The starting design is a 63-residue minibinder modelled against a heme NO-binding domain-containing protein from a Euryarchaeota archaeon. It rests its first and third helices on a face of the target made mostly of β-strands.

Target sequence: MESVRRDSVDEGFTLNSLANRQFMQYTEWDRLEAKIGFMTVRHRFFRAMLAKLSDEEIAAIGREQGPSEAREYILLRWTTVTLDHFISFVENYARFATQFQLEHHETGEHVLILVHPLGEKWSIYLEAFMTAALDSLFGIRPRVQRTDESLALTFAGPVS

Starting binder sequence: MGYIEKYSKLTDAELEEAHAGFKATHDELMAGPPSEEDQERIRRIRLIMAVIEVILNERAAAR

Predicted complex (target, then binder):
């Protein structure tokens, strides 16, 4: 699974490789989605809802949701809570029009990058969500870089 | 090979030039309604720009 995910972010992979990756993600995610209660909304509507909340209100929701959402998903999907499982959770969670990339800094640190079209409020939510989850689950406190359309988290992680 | 490995080989000046070029392409694509193919290009460009920003910010912090 890990090597398939890394290969799928290569710009040169084949149509067969892309189709197989989409099928695998669909089957794994959709079984859990039905149990957890996800729904589809339009980006325009979601952005309008986010705009009604202050930055602090959004951050508070992210801090509250991050640890519990990540733990619930990871336990249901993989039974144990590890950093590798968390990274896989984030990749699956990003299917909502968010692009996920795991990179490695020259120092060996992980760089977790999320890119999206949903504006600053969503970046604030993601930052609060991710930092609260990493701290609660693993005691990790990342360096954060945030823009209106992206979030990058840099952290040293143990090999889980 | 990841984008951080690829772009970490460039100087600050080369990174800033690449970022500006990607930004310009991004803005051109966003000026009209993007096709499905253009949407994929936009997503990739945003990721590369985010990578370049990480590298530049980390280098600035190390100075």
């Amino acid at each position: 699974m890990e090597s398939v995910r890394r290969d799928s972010v290569d710009e040169g992979f084949t149509l067969n490789s892309l189709a197989n990756r989409q099928f695998m993600q669909y089957t794994e995610w959709d079984r859990l989605e039905a149990k957890i209660g996800f729904m589809t909304v339009r980006h325009r509507f979601f952005r309008a809802m986010l705009a009604k909340l202050s930055d602090e209100e959004i951050a508070a929701i992210g801090r509250e949701q991050g640890p519990s959402e990540a733990r619930e998903y990871i336990l249901l999907r993989w039974t144990t809570v590890t950093l590798d499982h968390f990274i896989s959770f984030v990749e699956n969670y990003a299917r909502f029009a968010t692009q996920f990339q795991l990179e490695h800094h020259e120092t060996g640190e992980h760089v977790l990058i999320l890119v999206h079209p949903l504006g600053e409020k969503w970046s604030i939510y993601l930052e609060a969500f991710m930092t609260a989850a990493l701290d609660s689950l693993f005691g990790i406190r990342p360096r954060v870089q945030r823009t209106d359309e992206s979030l990058a988290l840099t952290f040293a992680g143990p090999v889980s | 090979m990841g984008y951080i490995e690829k772009y970490s080989k460039l100087t600050d000046a080369e990174l800033e030039e690449a970022h500006a070029g990607f930004k310009a392409t991004h803005d051109e694509l966003m000026a009209g309604p993007p096709s499905e193919e253009d949407q994929e290009r936009i997503r990739r460009i945003r990721l590369i720009m985010a990578v370049i920003e990480v590298i530049l910010n980390e280098r600035a912090a190390a100075r």

All structures are computed, and each change in binding is a prediction that no measurement has confirmed.

From the binder's first helix, Tyr3 and Ile4 form backbone hydrogen bonds with the target's Glu103, and Ile4 also lies against Glu103, His105 and Val111. From the third helix, Leu47 covers the target's Gln101, Ile113 and Val115, and Asn57 hydrogen-bonds to its Gln145. The binder's Arg46 and Glu58 form salt bridges with Glu149 and Arg143, respectively. Throughout, residues numbered 99 and above are the target's, and the rest are the binder's. Each round is built on, and compared with, the best design so far, called the working design.

Round 1 combines I4V, R44Q, R46F and L47V. Ile4, Arg46 and Leu47 make the contacts just described, while Arg44 only grazes Gln99. The predicted direction for binding is downward, and the substitutions are dropped. The variant cannot be placed reliably on the target. Shortening two hydrophobic side chains and removing the charge that pairs with Glu149 could each contribute.

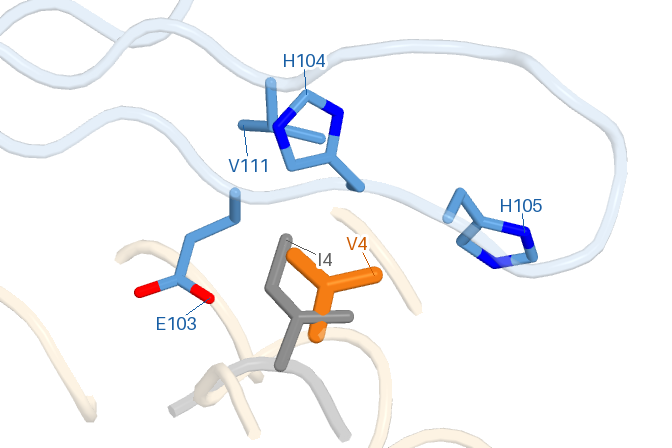
I4V beside the target's Glu103, His105 and Val111, with the old side chain gray, the new one orange and target residues blue. The close-ups each come from a single predicted structure, whose polar contacts are dashed; the discussion ignores those that don't recur across predictions.

Round 2 pairs I4V with E58A, altering the residue that lies on His105 and Val111 and the one that pairs with Arg143. The pair is predicted to be detrimental to binding and is not kept. Again no dependable binding mode emerges. Valine offers less surface and alanine cannot form a salt bridge, so both ends of the interface may be loosened.

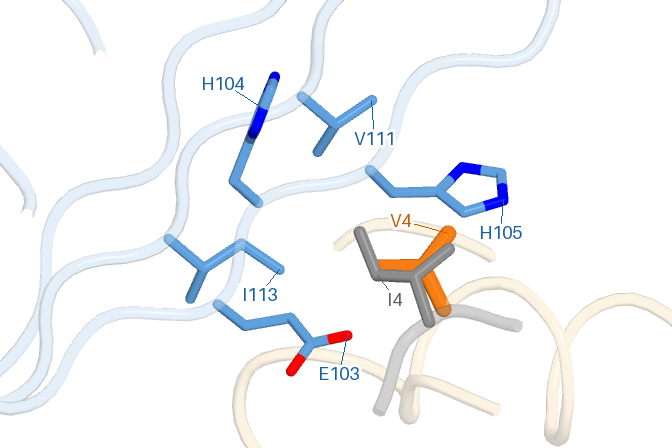
I4V with the target's Glu103, His105, Val111 and Ile113.

Round 3 introduces I4K, E5H, I48N and A50Y. Apart from Ile4, these residues contribute little: Glu5 brushes Glu103, Ile48 has no consistent partner, and Ala50 sits lightly over Ile113, Val115 and Ser150. This form is expected to perform worse than the working design and is set aside. Its placement is uncertain. A charge near Val111 or a bulky ring at position 50 might be responsible.

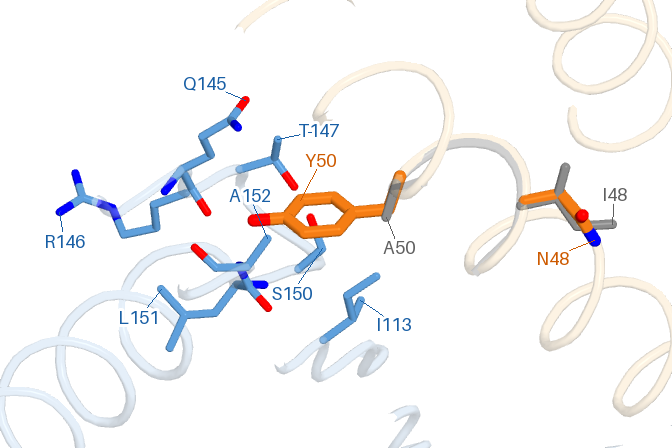
A50Y and I48N, laid onto the earlier design's pose, with the target's Ile113, Gln145, Ser150 and Ala152.

Round 4 tests I4K, R43N, A50Q and N57H. Besides Ile4 and Ala50, it replaces Arg43, which skims Gln99, and Asn57, the partner of Gln145. Predicted binding moves downward, so the starting design stays. The model settles on no clear arrangement. As in round 3, lysine at position 4 accompanies a larger residue at position 50, and their effects cannot be separated.

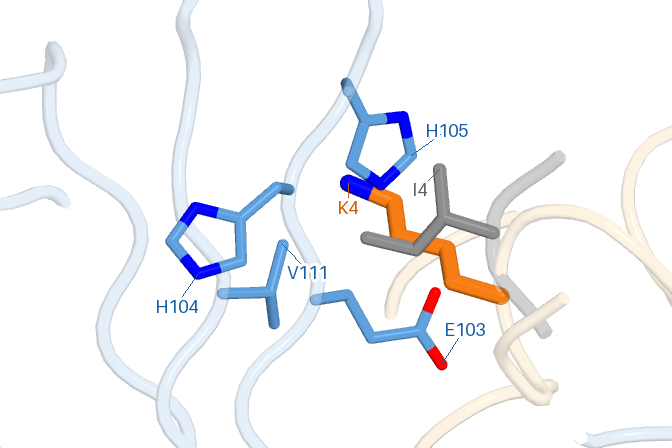
I4K near the target's Glu103, His105 and Val111.

Round 5 makes M1N and R46K. Met1 has no lasting contact, whereas Arg46 lies on Val115 and pairs with Glu149. The modelled effect on binding is beneficial, and the variant becomes the working design. Asn1 now hydrogen-bonds to Glu103, as does the backbone of Gly2, while Lys46 keeps the salt bridge but leaves Val115. A polar first residue plausibly fastens the start of the chain to the target's carboxylate, although the lysine may also contribute.

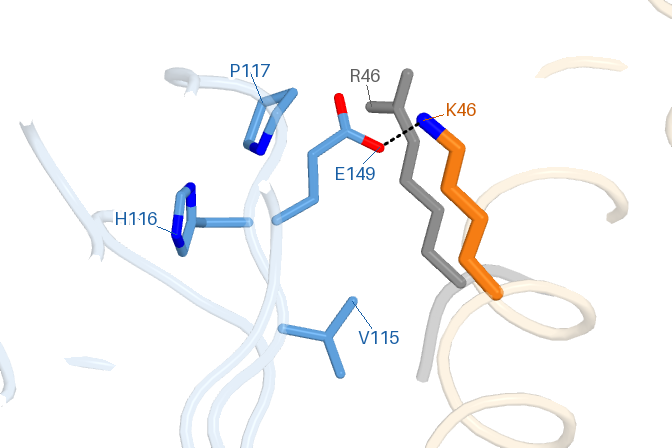
R46K with the target's Val115, His116, Pro117 and Glu149.

Round 6 is the single substitution V54F, at a third-helix position that rests on Ile113 and Ala152. The new form is predicted to perform far better than the working design and replaces it. Phe54 retains those partners and reaches Val111 and Gln145, while Leu47 gains contact with Gln101. The flat ring probably covers more of the sheet's hydrophobic surface than valine does.

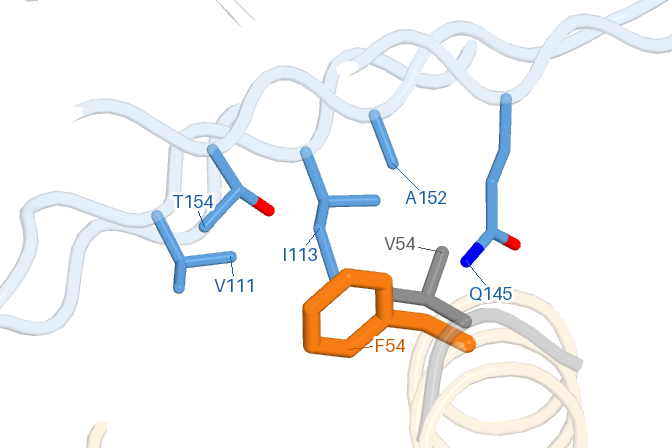
V54F with the target's Val111, Ile113, Gln145 and Ala152.

Round 7 combines N1M, G2R, V51T and N57R. Asn1 bonds to Glu103 and the backbone of Leu102, Gly2 bonds to Glu103, Val51 lies on Glu103 and Ile113, and Asn57 bonds to Gln145. Computed binding falls sharply, and the variant is discarded. Met1 and Arg2 merely brush the target, Thr51 keeps only Ile113, and Arg57 touches Gln145 without a hydrogen bond. Leu47 shifts from Gln101 to Glu103. Losing hydrogen bonds at both ends of the interface is the likely cost.

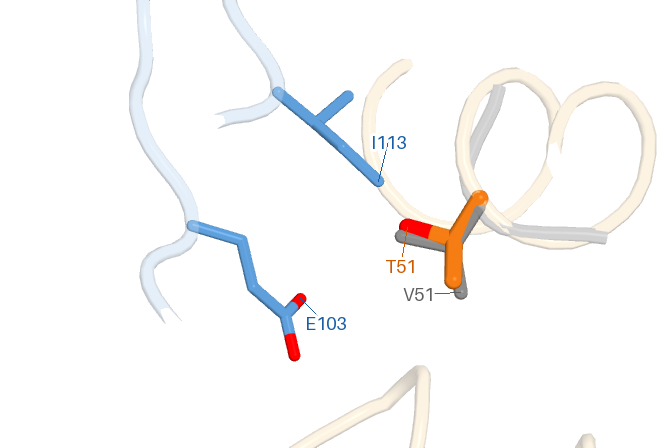
V51T with the target's Glu103 and Ile113.

Round 8 makes I4Y and E5A. In the working design, Ile4 contacts Glu103, His105, Val111 and Ile113, and Glu5 just reaches His105. The pair is likely, by prediction, to be detrimental, and it is not adopted. Tyr4 preserves the backbone bond and most of the packing but misses Ile113, and Ala5 stays marginal. That lost contact may matter, though it is thin evidence.

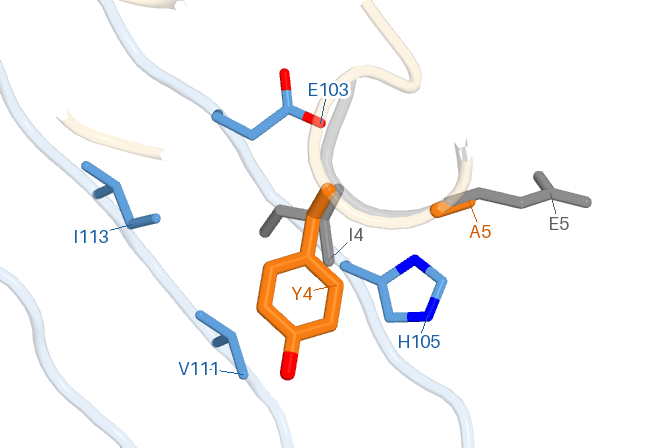
I4Y and E5A with the target's Glu103, His105, Val111 and Ile113.

Round 9 brings together I4Y, R43E, R44E and F54V. Ile4 sits as before, Arg43 lies on Gln101 and bonds to it through the backbone, Arg44 grazes Gln101, and Phe54 spans Val111, Ile113, Gln145 and Ala152. This form is expected to outperform the working design, and all four substitutions are carried forward. Tyr4 again misses Ile113, Glu43 keeps only the backbone bond, Glu44 remains peripheral, and Val54 gives up Val111. The contacts do not explain the gain. One possibility is that Tyr4 and Phe54, which both reach Val111, crowd each other, so that either ring works better alone.

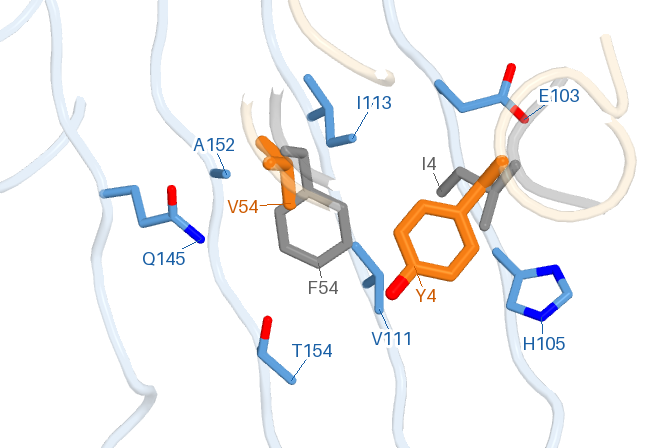
I4Y and F54V with the target's Glu103, His105, Val111, Ile113, Gln145 and Ala152.

Round 10 applies N1S, E5A and E43R. Asn1 bonds to Leu102 and Glu103, Glu5 now rests on His105, and Glu43 has its backbone bond to Gln101. The predicted direction is upward, giving a new working design. Ser1 keeps the bond to Glu103 but not to Leu102, Ala5 largely withdraws from His105, and Arg43 restores packing on Gln101. That packing may help, as may removing negative charge near an acidic stretch of the target, but no single substitution can be credited.

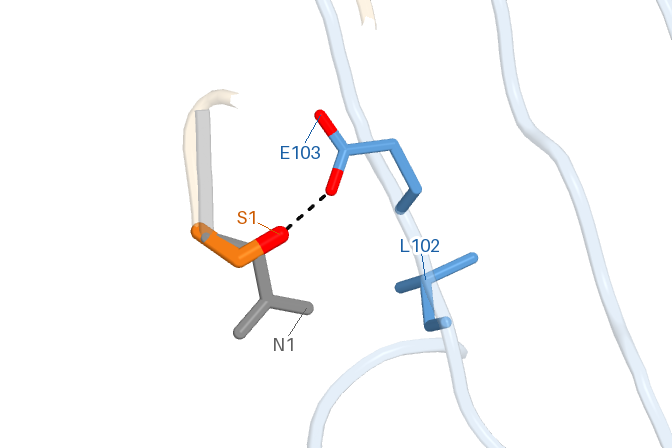
N1S with the target's Leu102 and Glu103.

Round 11 tests V54I alone. Val54 lies on Ile113, Gln145 and Ala152 and forms a backbone hydrogen bond with Gln145. The substitution is computed to be detrimental, and valine stays. Ile54 has the same neighbours but lacks the hydrogen bond, and Asn57 no longer packs against Gln145. Since the larger phenylalanine was favored in round 6, the difficulty is probably shape or the changed surroundings rather than size alone.

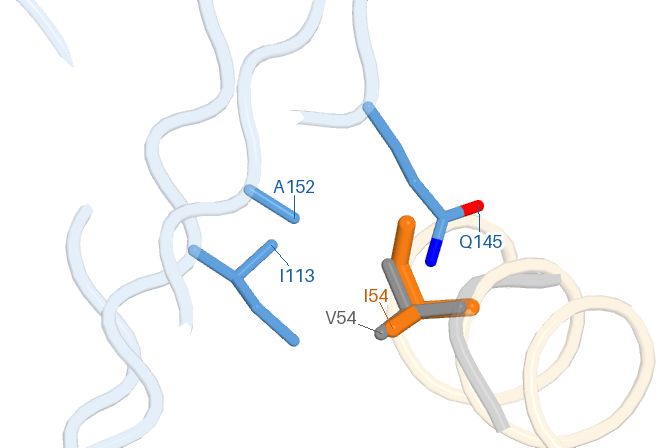
V54I with the target's Ile113, Gln145 and Ala152.

Round 12 makes S1M, replacing the serine that hydrogen-bonds to Glu103. The methionine form is predicted to perform far worse than the working design and is rejected. Met1 hardly reaches Glu103, and the backbone bond from Gly2 disappears too. This isolated change agrees with rounds 5 and 7, suggesting that a small polar first residue holds the start of the chain against Glu103.

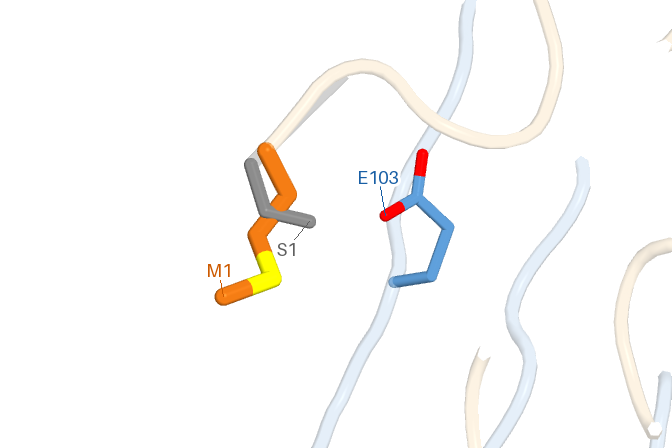
S1M beside the target's Glu103.

Round 13 pairs A50L with V54W. Ala50 lightly touches Ile113, Val115 and Ser150, and Val54 sits on Ile113, Gln145 and Ala152. Modelled binding moves steeply downward, and neither substitution is kept. No trustworthy pose is obtained. Enlarging two residues one helical turn apart may prop the helix off the sheet.

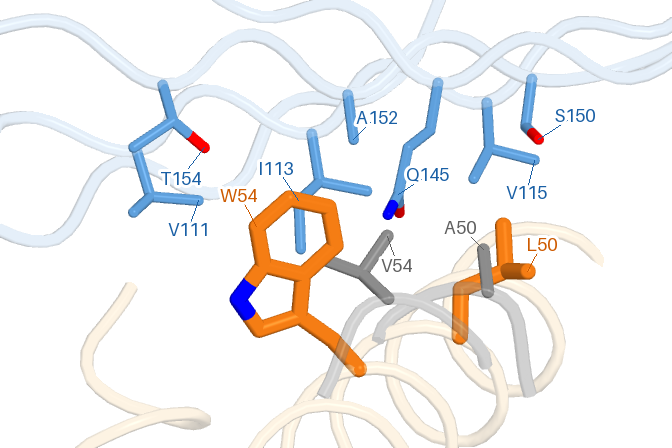
V54W and A50L with the target's Val111, Ile113, Val115, Ser150 and Ala152.

Round 14 is E58D, at the residue that pairs with Arg143 and hydrogen-bonds to Gln145. It is expected to be roughly neutral for binding, and the working design retains glutamate. Asp58 makes both interactions despite being one carbon shorter, so the carboxylate appears to matter more than its exact reach.

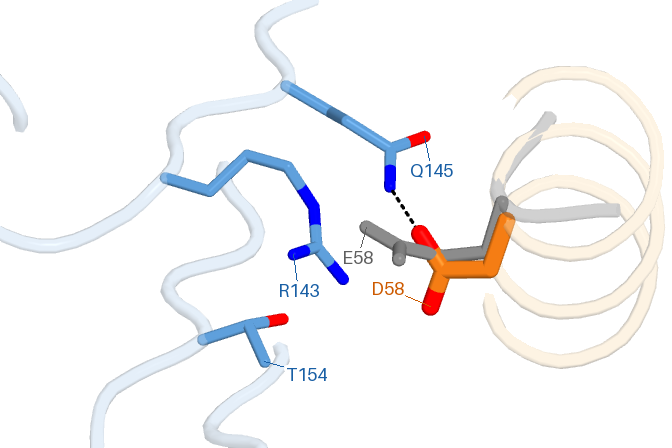
E58D with the target's Arg143, Gln145 and Thr154.

Round 15 combines L47V, V51H, V54H and N57H along the third helix. The old residues contact, in order, Val115; Glu103 and Ile113; Ile113, Gln145 and Ala152; and Gln145. This form is predicted to fare far worse than the working design and is dropped. Its position on the target is unresolved. Polar histidine rings probably suit the hydrophobic patch around Ile113 poorly, and the shorter Val47 would offer little compensation.

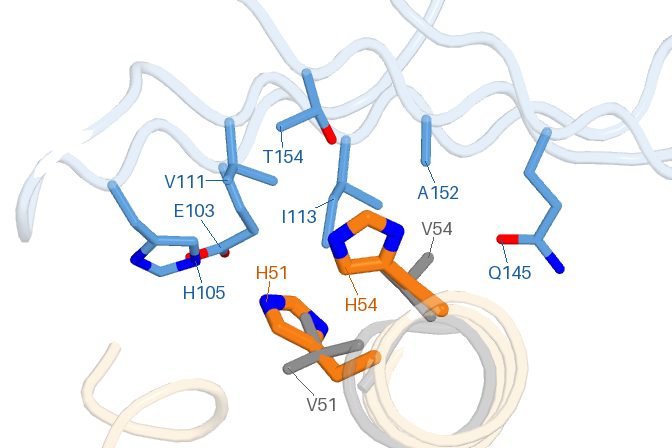
V54H and V51H with the target's Glu103, Val111, Ile113, Gln145 and Ala152.

Round 16 makes R43S, E53L and V54I. Arg43 lies on Gln101, Glu53 skims Gln145, and Val54 holds its place on Ile113, Gln145 and Ala152. The computed direction is strongly downward, leaving the working design unchanged. Ser43 keeps only the backbone bond to Gln101, and Leu53 finds no stable partner. Ile54 retains its backbone bond this time, but Asn57 again loses its packing on Gln145. The shortened side chain at position 43 may add to the penalty seen for isoleucine alone.

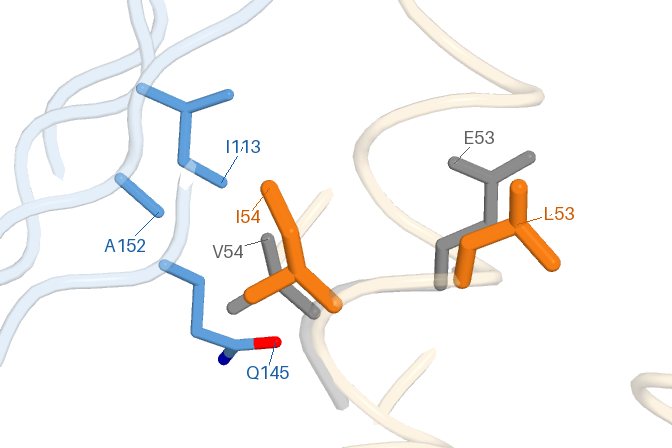
V54I and E53L with the target's Ile113, Gln145 and Ala152.

Round 17 introduces Y4K, R43K and E44F. Tyr4 covers Glu103, His105 and Val111, Arg43 lies on Gln101, and Glu44 scarcely touches Gln101. The set is predicted to be strongly detrimental and is not retained. The variant has no well-defined binding mode, like both earlier ones carrying Lys4. This suggests that the site prefers hydrophobic bulk to a positive charge, despite the nearby Glu103, though lysine is never tested alone.

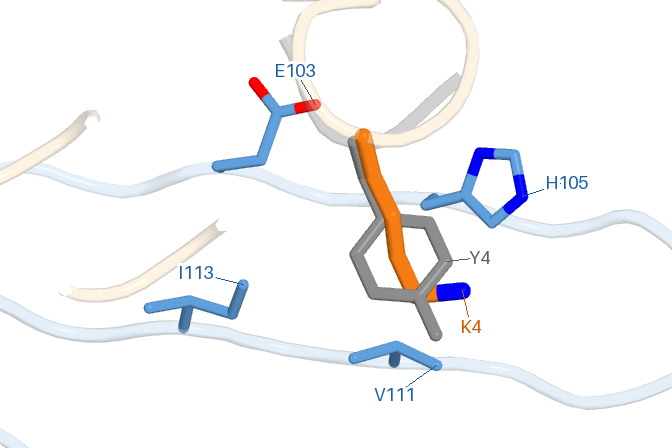
Y4K with the target's Glu103, His105, Val111 and Ile113.

Round 18 tests Y3I, Y4F and A50K. Both tyrosines bond to Glu103 through the backbone, Tyr4 also packs there and on His105 and Val111, and Ala50 sits lightly over Ile113, Val115 and Ser150. This form is expected to perform far below the working design and is discarded. Its placement is unreliable. Y4F is chemically mild, so suspicion falls more on the long, charged Lys50 or the loss of the Tyr3 ring.

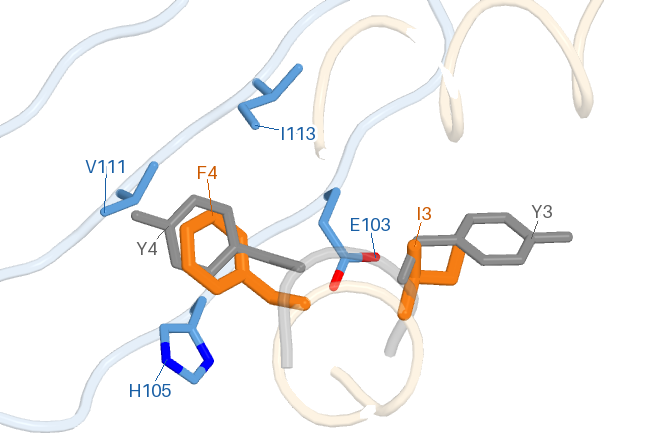
Y4F and Y3I with the target's Glu103, His105, Val111 and Ile113.

Round 19 applies R43L, K46R and N57Y, at residues that engage Gln101, Glu149 and Gln145, respectively. Predicted binding drops substantially, and the variant is not adopted. Leu43 trades Gln101 for His116 and Pro117, Arg46 keeps the salt bridge, and Tyr57 lies on Gln145 without bonding to it. Leu47 gains Glu103 while Val54 loses Ala152, hinting that the helix shifts once its hydrogen bonds at positions 43 and 57 are gone.

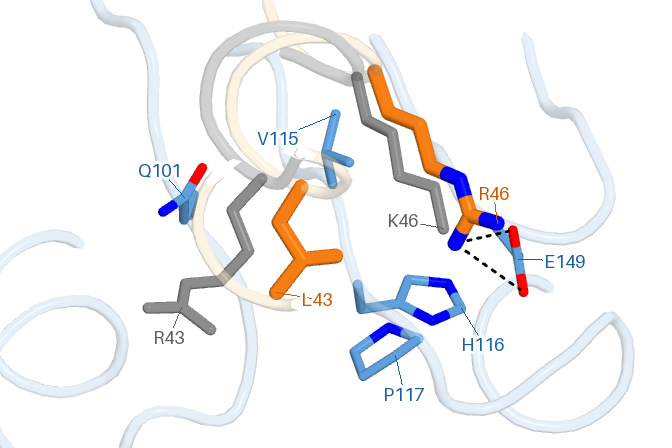
R43L and K46R with the target's Gln101, His116, Pro117 and Glu149.

The best design overall is the one from round 10. It differs from the start by M1S, I4Y, E5A, R44E and R46K, has a confidently modelled interface, and is predicted to bind far better.

Final binder sequence: SGYYAKYSKLTDAELEEAHAGFKATHDELMAGPPSEEDQERIREIKLIMAVIEVILNERAAAR

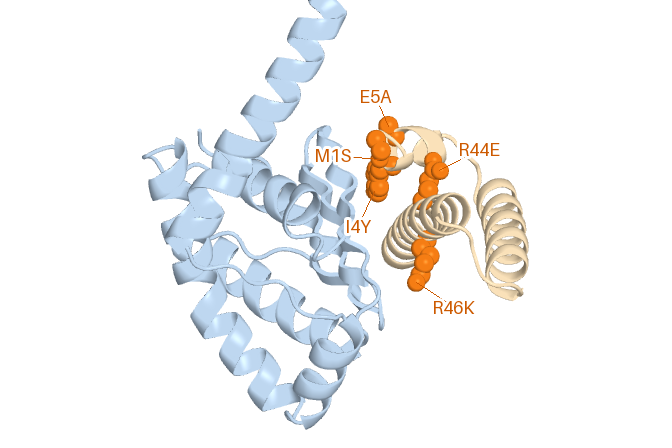
The whole final complex, with the target pale blue, the binder pale orange and the side chains that differ from the start as orange spheres.

The predictions favor a binder that surrounds the target's Glu103 with hydrogen bonds, from a small polar residue such as serine or asparagine at position 1 and from the backbone of positions 2 to 4. They favor hydrophobic cover of the sheet: tyrosine or isoleucine at position 4 over His105 and Val111, Leu47 on Val115, and Val51 and position 54 on Ile113. Position 54 does well as phenylalanine alongside Ile4, or as valine alongside Tyr4. Around this patch, the favored arrangement has Arg43 on Gln101, a positive residue at position 46 facing Glu149, Asn57 bonding to Gln145, and glutamate or aspartate at position 58 facing Arg143.

The clearest things to avoid, each predicted from a single substitution, are methionine at position 1 and isoleucine at position 54. The predictions also disfavor valine or lysine at position 4, larger residues in place of Ala50, histidines over the hydrophobic patch and bulky replacements for Asn57, although these appear only in combination with other changes.